# Shaping a nanobody against a DUF3304 protein

The target is a DUF3304 domain-containing protein from Nitrospirota. The binding site spans a helical face, the loop that follows it, and a neighbouring pair of strands. Every structure and binding effect described here is computed, not measured.

Target sequence: MGKKAAKLTTIIFLLCAVSSCSWAPSDEEAVNLVKSYYLYYYEGKEVEARVMIRGKYFKECECYPIEFQITMPGRESFKKVFYFFKNEYGAVDVSEFMPKEKGPF

Starting nanobody: QVQLQESGGGLVQAGGSLRLSCAASGISVSDNSVAWYRQTPGKQRERIAIITYGGKALYVDSVKGRFTISRDDAKNTMYLQMNSLIPEDTAVYYCNLLHMSGDILRAFWGRGTQVTVSS

The predicted pose of the binder on its target:
């Protein structure tokens, strides 16, 4: 997960190419971001969210698409894809839309 | 660079009070949704108080009437006033800021501050 020396950096690049990229959010992190997204729009109401399908890195948006099952209070569950991107602080941002521009910060 | 820094945690006896502060730099508390979370070992982080983007303060049932979230725009700081503390309030407390720019949500977190309520 970390990158340090030139040789270590080379090994880490190969591991990222073979396995999931180092900045991709974990299931827990991804769920928390999706819950925060709905919290923002629904005046503090909490949804249930569960990872269903993790997509591969999508170069055009420089993002990871992840499909969730979303359950809102009193409603049937539905599936929705969210897009995850690395920001300039090294953290992960989320959007329900494939971004047309990179993060504004 | 955006930074959130909690302070004001510590040891307090049951029935006591504590005020947590979270100073923000690089981003405004007044233009964003702000919240307090807490976490005990082995449990998921729980949101206990929030000021929504619309400016409404909301609380989970376990803290209603005892805790008050607020912010001071001039100091760019959010607060959690905790009254009538009980041992079950023992946790690490985190401040959180949610910022939406265009269609992209960005979450910022503080490092957390320990609150310990002794019986």
């Amino acid at each position: 997960m970390g990158k340090k020396a030139a040789k270590l950096t080379t090994i880490i690049f190969l591991l990222c190419a073979v396995s999931s990229c180092s900045w991709a959010p974990s299931d827990e992190e991804a769920v928390n971001l999706v819950k925060s997204y709905y919290l923002y729009y629904y005046e503090g109401k909490e949804v249930e969210a569960r990872v269903m399908i993790r997509g591969k890195y999508f170069k055009e948006c420089e993002c990871y698409p992840i499909e969730f099952q979303i359950t809102m209070p009193g409603r049937e569950s539905f599936k929705k894809v969210f897009y995850f991107f690395k920001n300039e602080y090294g953290a992960v941002d989320v959007s329900e839309f494939m971004p047309k521009e990179k993060g504004p910060f | 660079q955006v930074q959130l820094q909690e302070s004001g945690g510590g040891l307090v006896q049951a029935g006591g009070s504590l005020r947590l502060s979270c100073a923000a730099s690089g981003i405004s508390v007044s233009d964003n949704s702000v919240a307090w979370y807490r976490q005990t070992p082995g449990k998921q982080r729980e949101r206990i108080a929030i000021i929504t983007y619309g400016g409404k303060a909301l609380y989970v049932d376990s803290v209603k009437g005892r805790f008050t979230i607020s912010r001071d725009d001039a100091k760019n700081t959010m607060y959690l006033q905790m009254n009538s503390l009980i041992p079950e309030d023992t946790a690490v407390y985190y401040c959180n800021l949610l910022h939406m720019s265009g269609d992209i949500l960005r979450a910022f977190w503080g490092r957390g501050t320990q609150v310990t309520v002794s019986s």

Numbering runs sequentially along each chain, without an antibody scheme. Every swap is in the binder, and each candidate is built on and compared with the current lead, initially the starting nanobody.

## Arg106→Thr

Does predicted binding rise after Arg106→Thr?

Prediction: No, it falls sharply.

In the binder's CDR3, Arg106 rests against the target's Asn87 and Asp93 and forms salt bridges with Glu88 and Asp93. Threonine reaches only Asp93, to which it hydrogen-bonds. It may be too small and polar to cover this patch. The starting design stays in front.

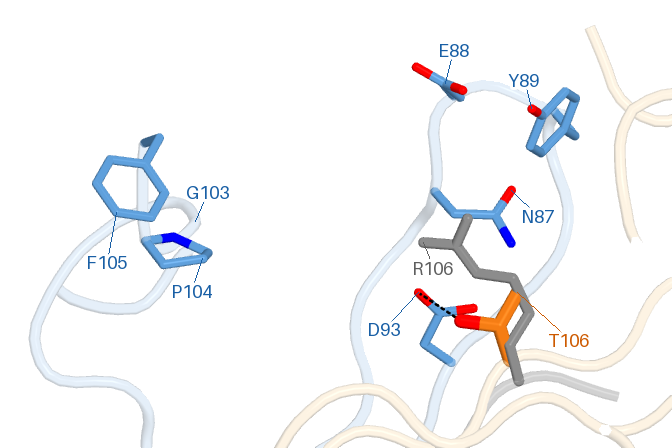
Arg106→Thr, with the old side chain gray, the new one orange, and target residues including Asn87, Glu88 and Asp93 blue. Here and below, any dashes link polar atoms that lie close in one sampled model; some don't hold up in repeat predictions, and the text doesn't count them.

## Gly54→Leu/Leu98→Met

Does Gly54→Leu/Leu98→Met strengthen modelled binding?

Prediction: No, binding gets much weaker.

The binder's Gly54, in CDR2, has no lasting contact, while its Leu98, in CDR3, lies against the target's Ser36. The candidate has no reliable placement on the target, so contacts cannot show which swap is responsible. Both are dropped.

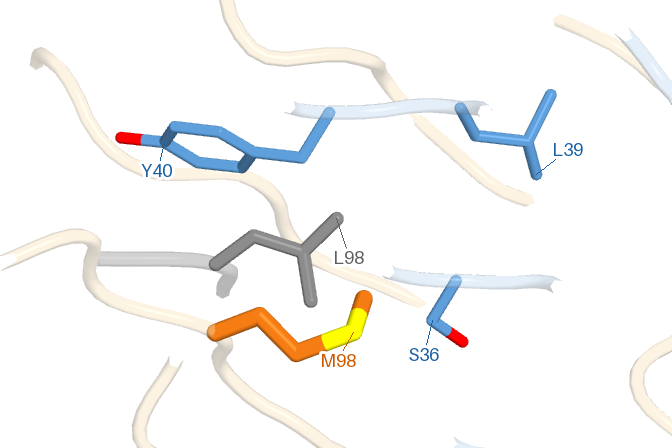
Leu98→Met beside the target's Ser36, Leu39 and Tyr40.

## Gly54→Arg/Asp103→Gly

Does Gly54→Arg/Asp103→Gly give the target a stronger predicted partner than the current lead?

Prediction: Yes, a stronger partner.

Arg54 reaches the target's Glu43 and forms a salt bridge. In CDR3, Gly103 keeps the backbone hydrogen bond to the target's Ser95 but gives up aspartate's contact with Phe97. Both swaps make the binder more positive, which plausibly suits this acidic site, though their effects cannot be separated. This becomes the current lead.

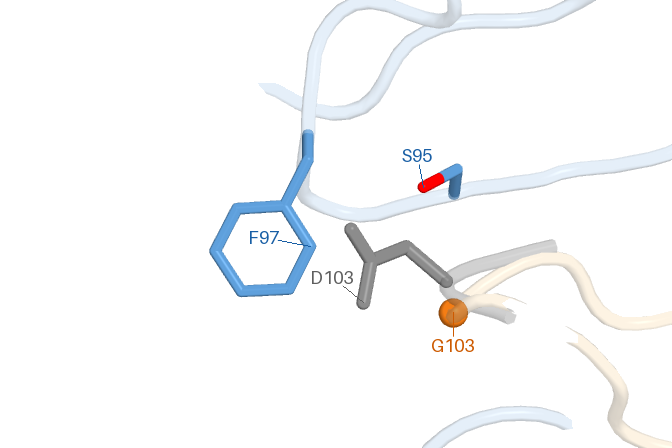
Asp103→Gly beside the target's Ser95 and Phe97.

## Thr52→Asn

Which is expected to bind more tightly, the Thr52→Asn candidate or the current lead?

Prediction: Neither; they look equivalent.

In CDR2, Thr52 hydrogen-bonds to the target's Glu43, whereas asparagine leans on Leu39 instead. Elsewhere, the binder's Arg47 gains a hydrogen bond to the target's Ser36 while some packing disappears. Gains and losses may cancel, and Thr52 stays.

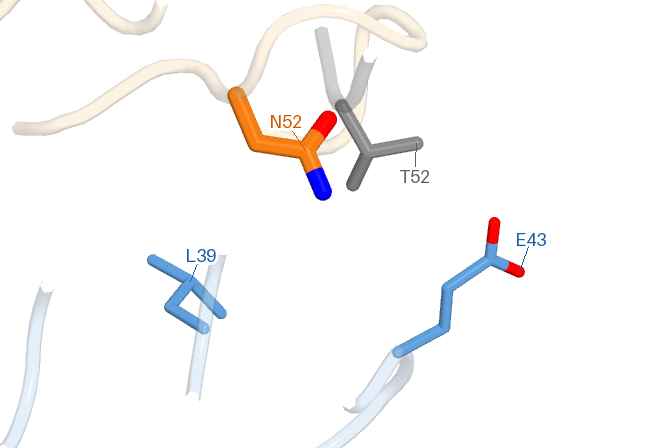
Thr52→Asn with the target's Leu39 and Glu43.

## Ser28→Thr/Tyr53→His

Is Ser28→Thr/Tyr53→His predicted to strengthen or weaken binding?

Prediction: It should strengthen it.

Position 28, in CDR1, makes no steady contact either way. In CDR2, His53 preserves tyrosine's packing against the target's Tyr40 and adds a hydrogen bond to that residue's backbone. The smaller ring is the likelier contributor, but neither swap is tested alone. Both join the current lead.

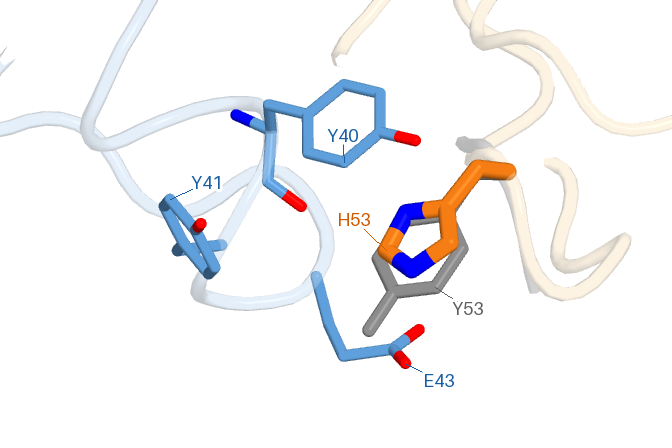
Tyr53→His near the target's Tyr40, Tyr41 and Glu43.

## Arg54→Tyr/Leu105→Gln

What does Arg54→Tyr/Leu105→Gln do to the modelled interaction?

Prediction: It loosens it greatly.

The binder's Leu105, in CDR3, nestles among the target's Ser36, Tyr37, Tyr40 and Val94, and pairs backbone to backbone with Val94. Glutamine brings a polar amide to this largely hydrophobic spot, while Tyr54 removes the charge facing the target's Glu43. Either could explain why no dependable complex emerges. Neither is kept.

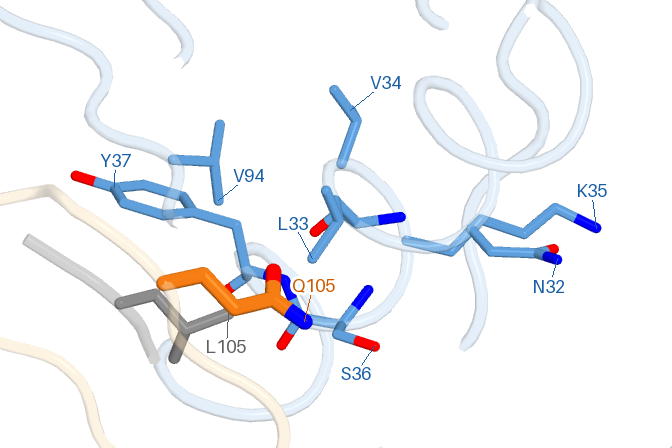
Leu105→Gln overlaid on the current lead's pose, near the target's Ser36, Tyr37 and Val94.

## Gly103→Tyr/Leu105→Ser

Does computed binding rise after Gly103→Tyr/Leu105→Ser?

Prediction: No, it drops steeply.

Serine would leave much of leucine's niche empty, and tyrosine adds bulk where the binder's backbone meets the target's Ser95. These explanations are inferences, since the candidate's position is uncertain. The current lead stands.

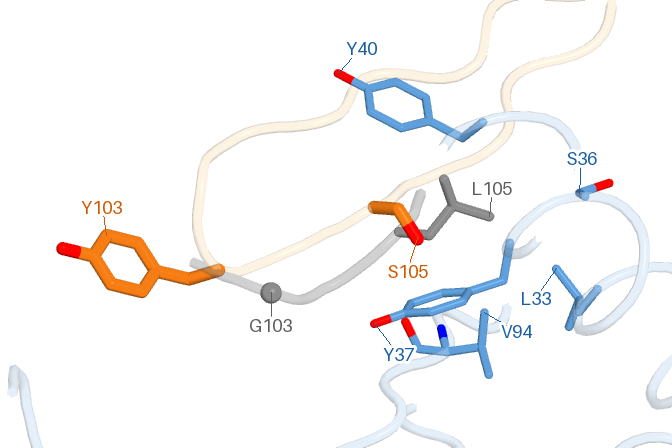
Leu105→Ser and Gly103→Tyr superposed on the current lead's pose, with the target's Tyr37, Tyr40 and Val94.

## Thr52→Gln/Leu58→Glu

Is Thr52→Gln/Leu58→Glu expected to strengthen binding?

Prediction: No, it weakens binding considerably.

These CDR2 positions face the target's loop, Thr52 bonding to Glu43 and Leu58 touching Gly44. The candidate finds no convincing pose. Glu58 could be repelled by the target's Glu43 and Glu46, or the longer Gln52 could fit poorly. Both are discarded.

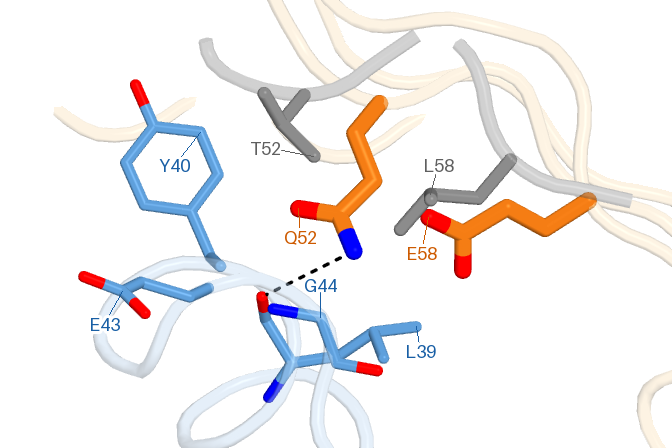
Thr52→Gln and Leu58→Glu by the target's Leu39, Tyr40, Glu43 and Gly44.

## Arg106→His

Could Arg106→His give the target a stronger modelled partner?

Prediction: No, a weaker one.

Like threonine, histidine touches and hydrogen-bonds to the target's Asp93, but loses both salt bridges and the Asn87 contact. A shorter polar side chain again seems a poor substitute, and arginine stays.

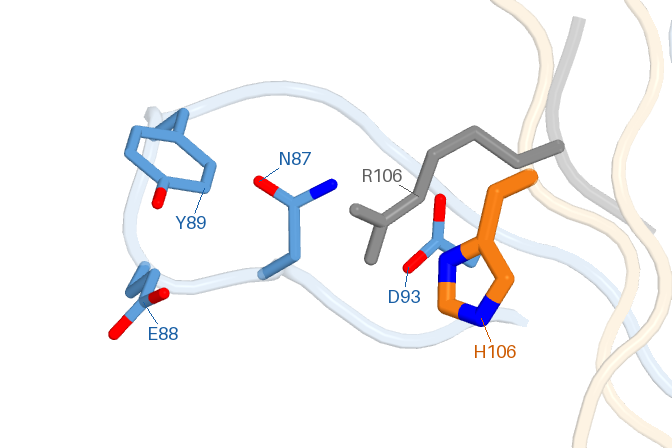
Arg106→His with the target's Asn87, Glu88, Tyr89 and Asp93.

## Ser33→Gln

Which binds more tightly in the model, the Ser33→Gln candidate or the current lead?

Prediction: The Ser33→Gln candidate.

In CDR1, serine touches only the target's Tyr40. Glutamine keeps that contact, packs against Ser36 and hydrogen-bonds to its backbone, so extra reach probably helps. The binder's Arg47 also bonds to the target's Ser36, while its His53 loses the hydrogen bond to Tyr40. This is now the current lead.

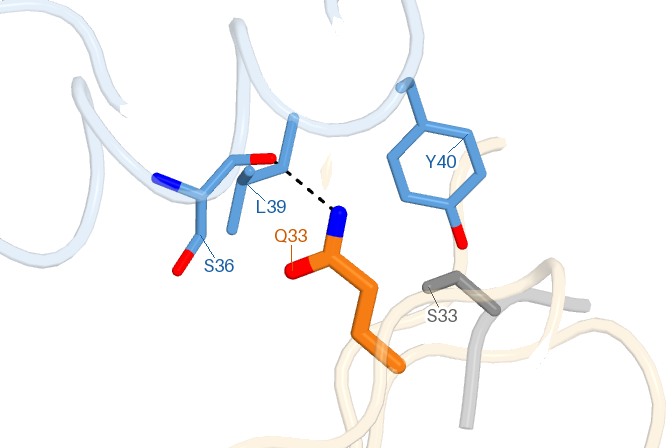
Ser33→Gln against the target's Ser36, Leu39 and Tyr40.

## Arg106→Phe

Is Arg106→Phe predicted to strengthen or weaken binding?

Prediction: Neither; binding stays about the same.

Phenylalanine gives up both salt bridges and simply lies against the target's Asp93. Those bridges therefore look dispensable. Perhaps a broad nonpolar side chain compensates by covering the surface, although the contacts do not explain its advantage over histidine. Arg106 remains.

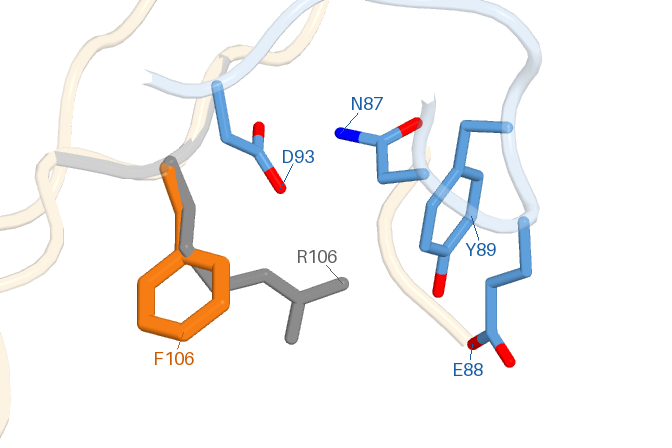
Arg106→Phe near the target's Asn87, Glu88, Tyr89 and Asp93.

## Gln33→Ser/Ala107→Asn

How does Gln33→Ser/Ala107→Asn affect the computed interaction?

Prediction: It loosens it.

Ser33 loses glutamine's hold on the target's Ser36 and Tyr40. In CDR3, Asn107 retains alanine's backbone hydrogen bonds to the target's Asn87 and Asp93 and adds a bond to the Val92 backbone. Undoing the earlier gain at position 33 is the likelier cause. The pair is rejected.

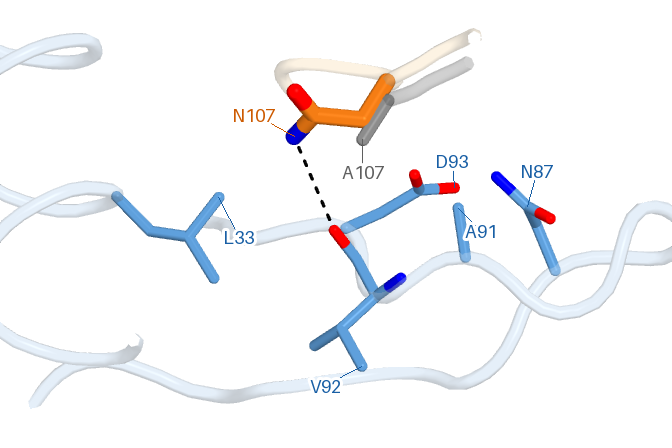
Ala107→Asn among the target's Asn87, Ala91, Val92 and Asp93.

## Ile50→Met/Leu105→Tyr

Does expected binding rise after Ile50→Met/Leu105→Tyr?

Prediction: No, it falls a long way.

The binder's Ile50, in CDR2, only grazes the target's Ser36 and Leu39, whereas Leu105 is closely surrounded. Tyrosine may be too bulky there, but without a trustworthy pose methionine cannot be cleared. Neither goes forward.

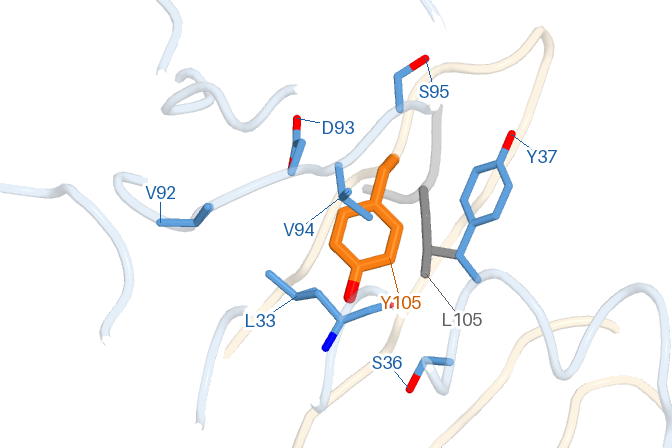
Leu105→Tyr placed on the current lead's pose, near the target's Ser36, Tyr37 and Val94.

## Leu98→Phe/Ile104→Val

Does Leu98→Phe/Ile104→Val strengthen predicted binding?

Prediction: No, it stays about level.

In the current lead, Leu98's backbone hydrogen-bonds to the target's Tyr40; Phe98 instead packs against the target's Leu33 and Ser36. Further along CDR3, Val104 keeps isoleucine's contact with the target's Phe105 and trades Phe85 for Asp93. These hydrophobic exchanges seem tolerated together, but are not adopted.

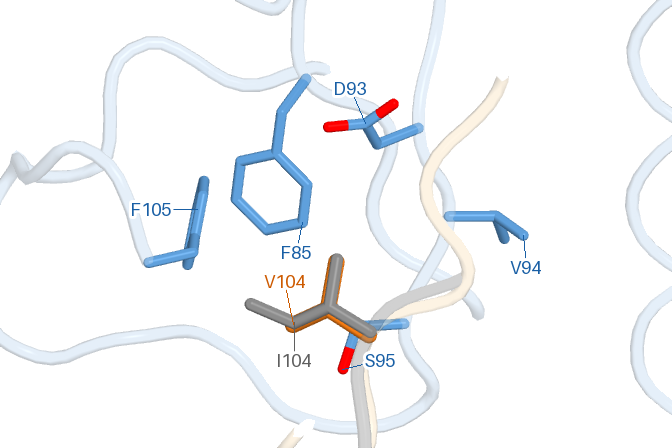
Ile104→Val with the target's Phe85, Asp93 and Phe105.

## Ile50→Val/Arg54→Lys

Does Ile50→Val/Arg54→Lys offer the target a stronger computed partner?

Prediction: No, an equivalent one.

Val50 rests on the target's Leu39. Lys54 lies against the target's Glu43, as Arg54 does in the current lead, where the earlier salt bridge no longer appears. Each swap preserves its side chain's character, which may explain the tie. The current lead is unchanged.

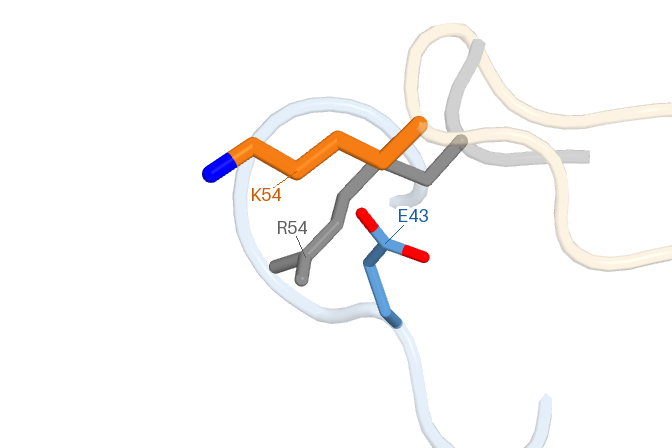
Arg54→Lys next to the target's Glu43.

## Arg54→Asn/Leu105→His

Which should bind more tightly, the Arg54→Asn/Leu105→His candidate or the current lead?

Prediction: The current lead, by a wide margin.

Asparagine removes the positive charge near the target's Glu43, and histidine brings a polar ring to the niche by Tyr37 and Val94. No reliable pose results, and both are dropped. Leu105's recurring loss in such candidates is suggestive, though a second swap always accompanies it.

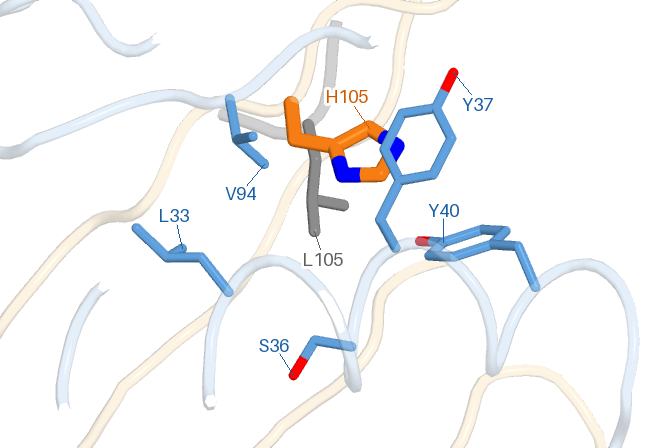
Leu105→His overlaid on the current lead's pose, amid the target's Ser36, Tyr37, Tyr40 and Val94.

## Leu98→Tyr/Arg106→Leu

Is Leu98→Tyr/Arg106→Leu predicted to strengthen or weaken binding?

Prediction: Neither; it barely moves.

Tyr98 meets the target's Leu33 and Ser36, as phenylalanine does. Leu106 touches the target's Asp93 without salt bridges, supporting the idea that a sizeable nonpolar side chain can serve there. Neither swap is retained.

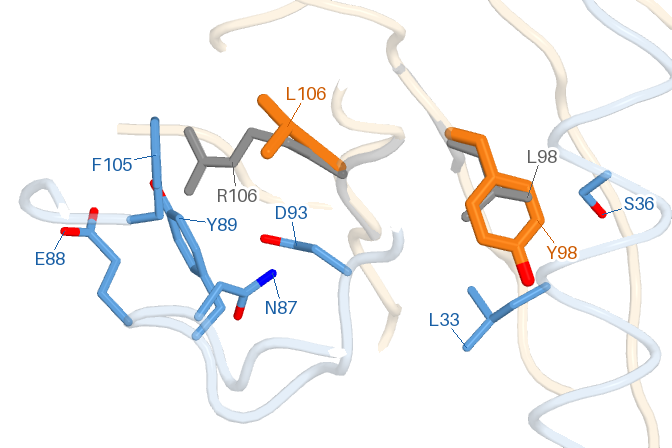
Arg106→Leu and Leu98→Tyr with the target's Leu33, Ser36, Glu88 and Asp93.

## Leu98→Trp/Arg106→Lys

What does Leu98→Trp/Arg106→Lys do to the predicted interaction?

Prediction: It loosens it markedly.

Trp98 presses against the target's Leu33, Ser36 and Tyr40, while the binder's Gln33 and Arg47 lose their hydrogen bonds to Ser36. The large ring may crowd that area. Lys106, despite its charge, forms neither of arginine's salt bridges and only touches the target's Asp93. Either swap could contribute, and both are dropped.

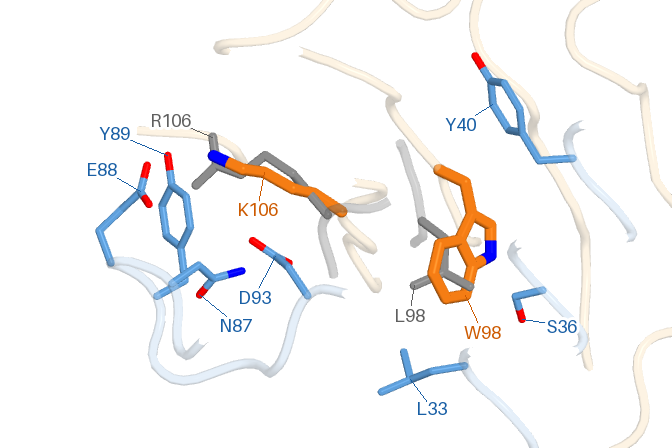
Arg106→Lys and Leu98→Trp near the target's Ser36, Tyr40, Glu88 and Asp93.

## His99→Lys/Ala107→Asn

Does modelled binding rise after His99→Lys/Ala107→Asn?

Prediction: No, it stays flat.

In CDR3, His99 merely brushes the target's Tyr40, and lysine makes no lasting contact. Asn107 keeps its backbone bonds and adds contacts with the target's Ala91 and Val92, without evident benefit. This further implicates Ser33 in the earlier pairing with Asn107. The current lead holds.

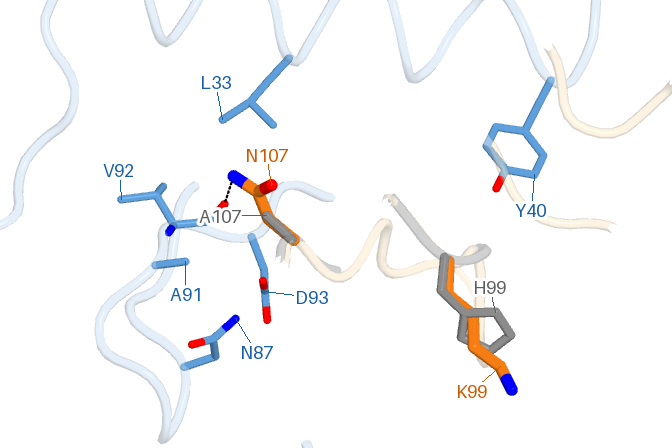
Ala107→Asn and His99→Lys with the target's Tyr40, Asn87, Ala91, Val92 and Asp93.

## The resulting design

The best design carries Ser28→Thr/Ser33→Gln/Tyr53→His/Gly54→Arg/Asp103→Gly. It is predicted to bind far better than the starting nanobody, with a confidently modelled interface.

Final sequence: QVQLQESGGGLVQAGGSLRLSCAASGITVSDNQVAWYRQTPGKQRERIAIITHRGKALYVDSVKGRFTISRDDAKNTMYLQMNSLIPEDTAVYYCNLLHMSGGILRAFWGRGTQVTVSS

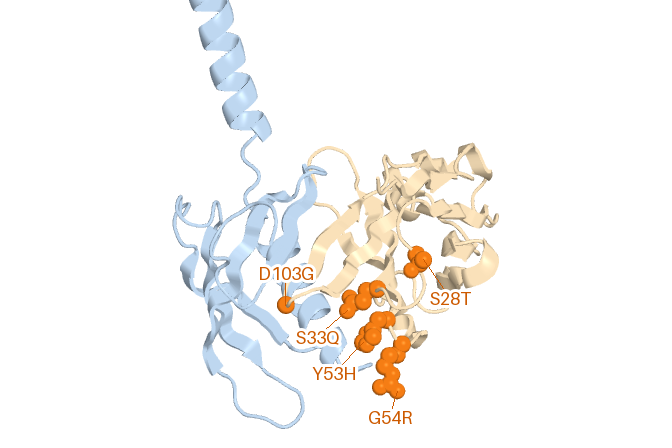
The final complex, with the target pale blue, the binder pale orange, and side chains that differ from the start as orange spheres.

## What this target wants from a binder

The predictions favor a CDR3 that bridges the target's helix and strands. The binder's backbone at positions 103, 105 and 107 hydrogen-bonds to the target's Ser95, Val94, Asn87 and Asp93. Its Leu105 and Met100 supply hydrophobic packing against the target's Tyr37 and Tyr40. Leucine is the safest choice at 105: every candidate with a smaller, polar or aromatic replacement fares far worse, albeit always alongside another swap.

Along the target's helix, the predictions favor glutamine at binder position 33, the only gain isolated by a single swap, reaching the target's Ser36 backbone. Near the target's Tyr40 and Glu43, they favor the binder's His53 and a positive residue at 54, with a small polar residue at 52. His53, Arg54 and Gly103 each arrive in a pair, so their individual value is uncertain.

At binder position 106, arginine suits the target's Glu88 and Asp93, and phenylalanine or leucine also appears tolerated. Avoid threonine and histidine there. On evidence from paired swaps, be wary of lysine at 106, methionine or tryptophan at 98, and glutamine at 52 combined with an acid at 58, beside the target's already acidic loop.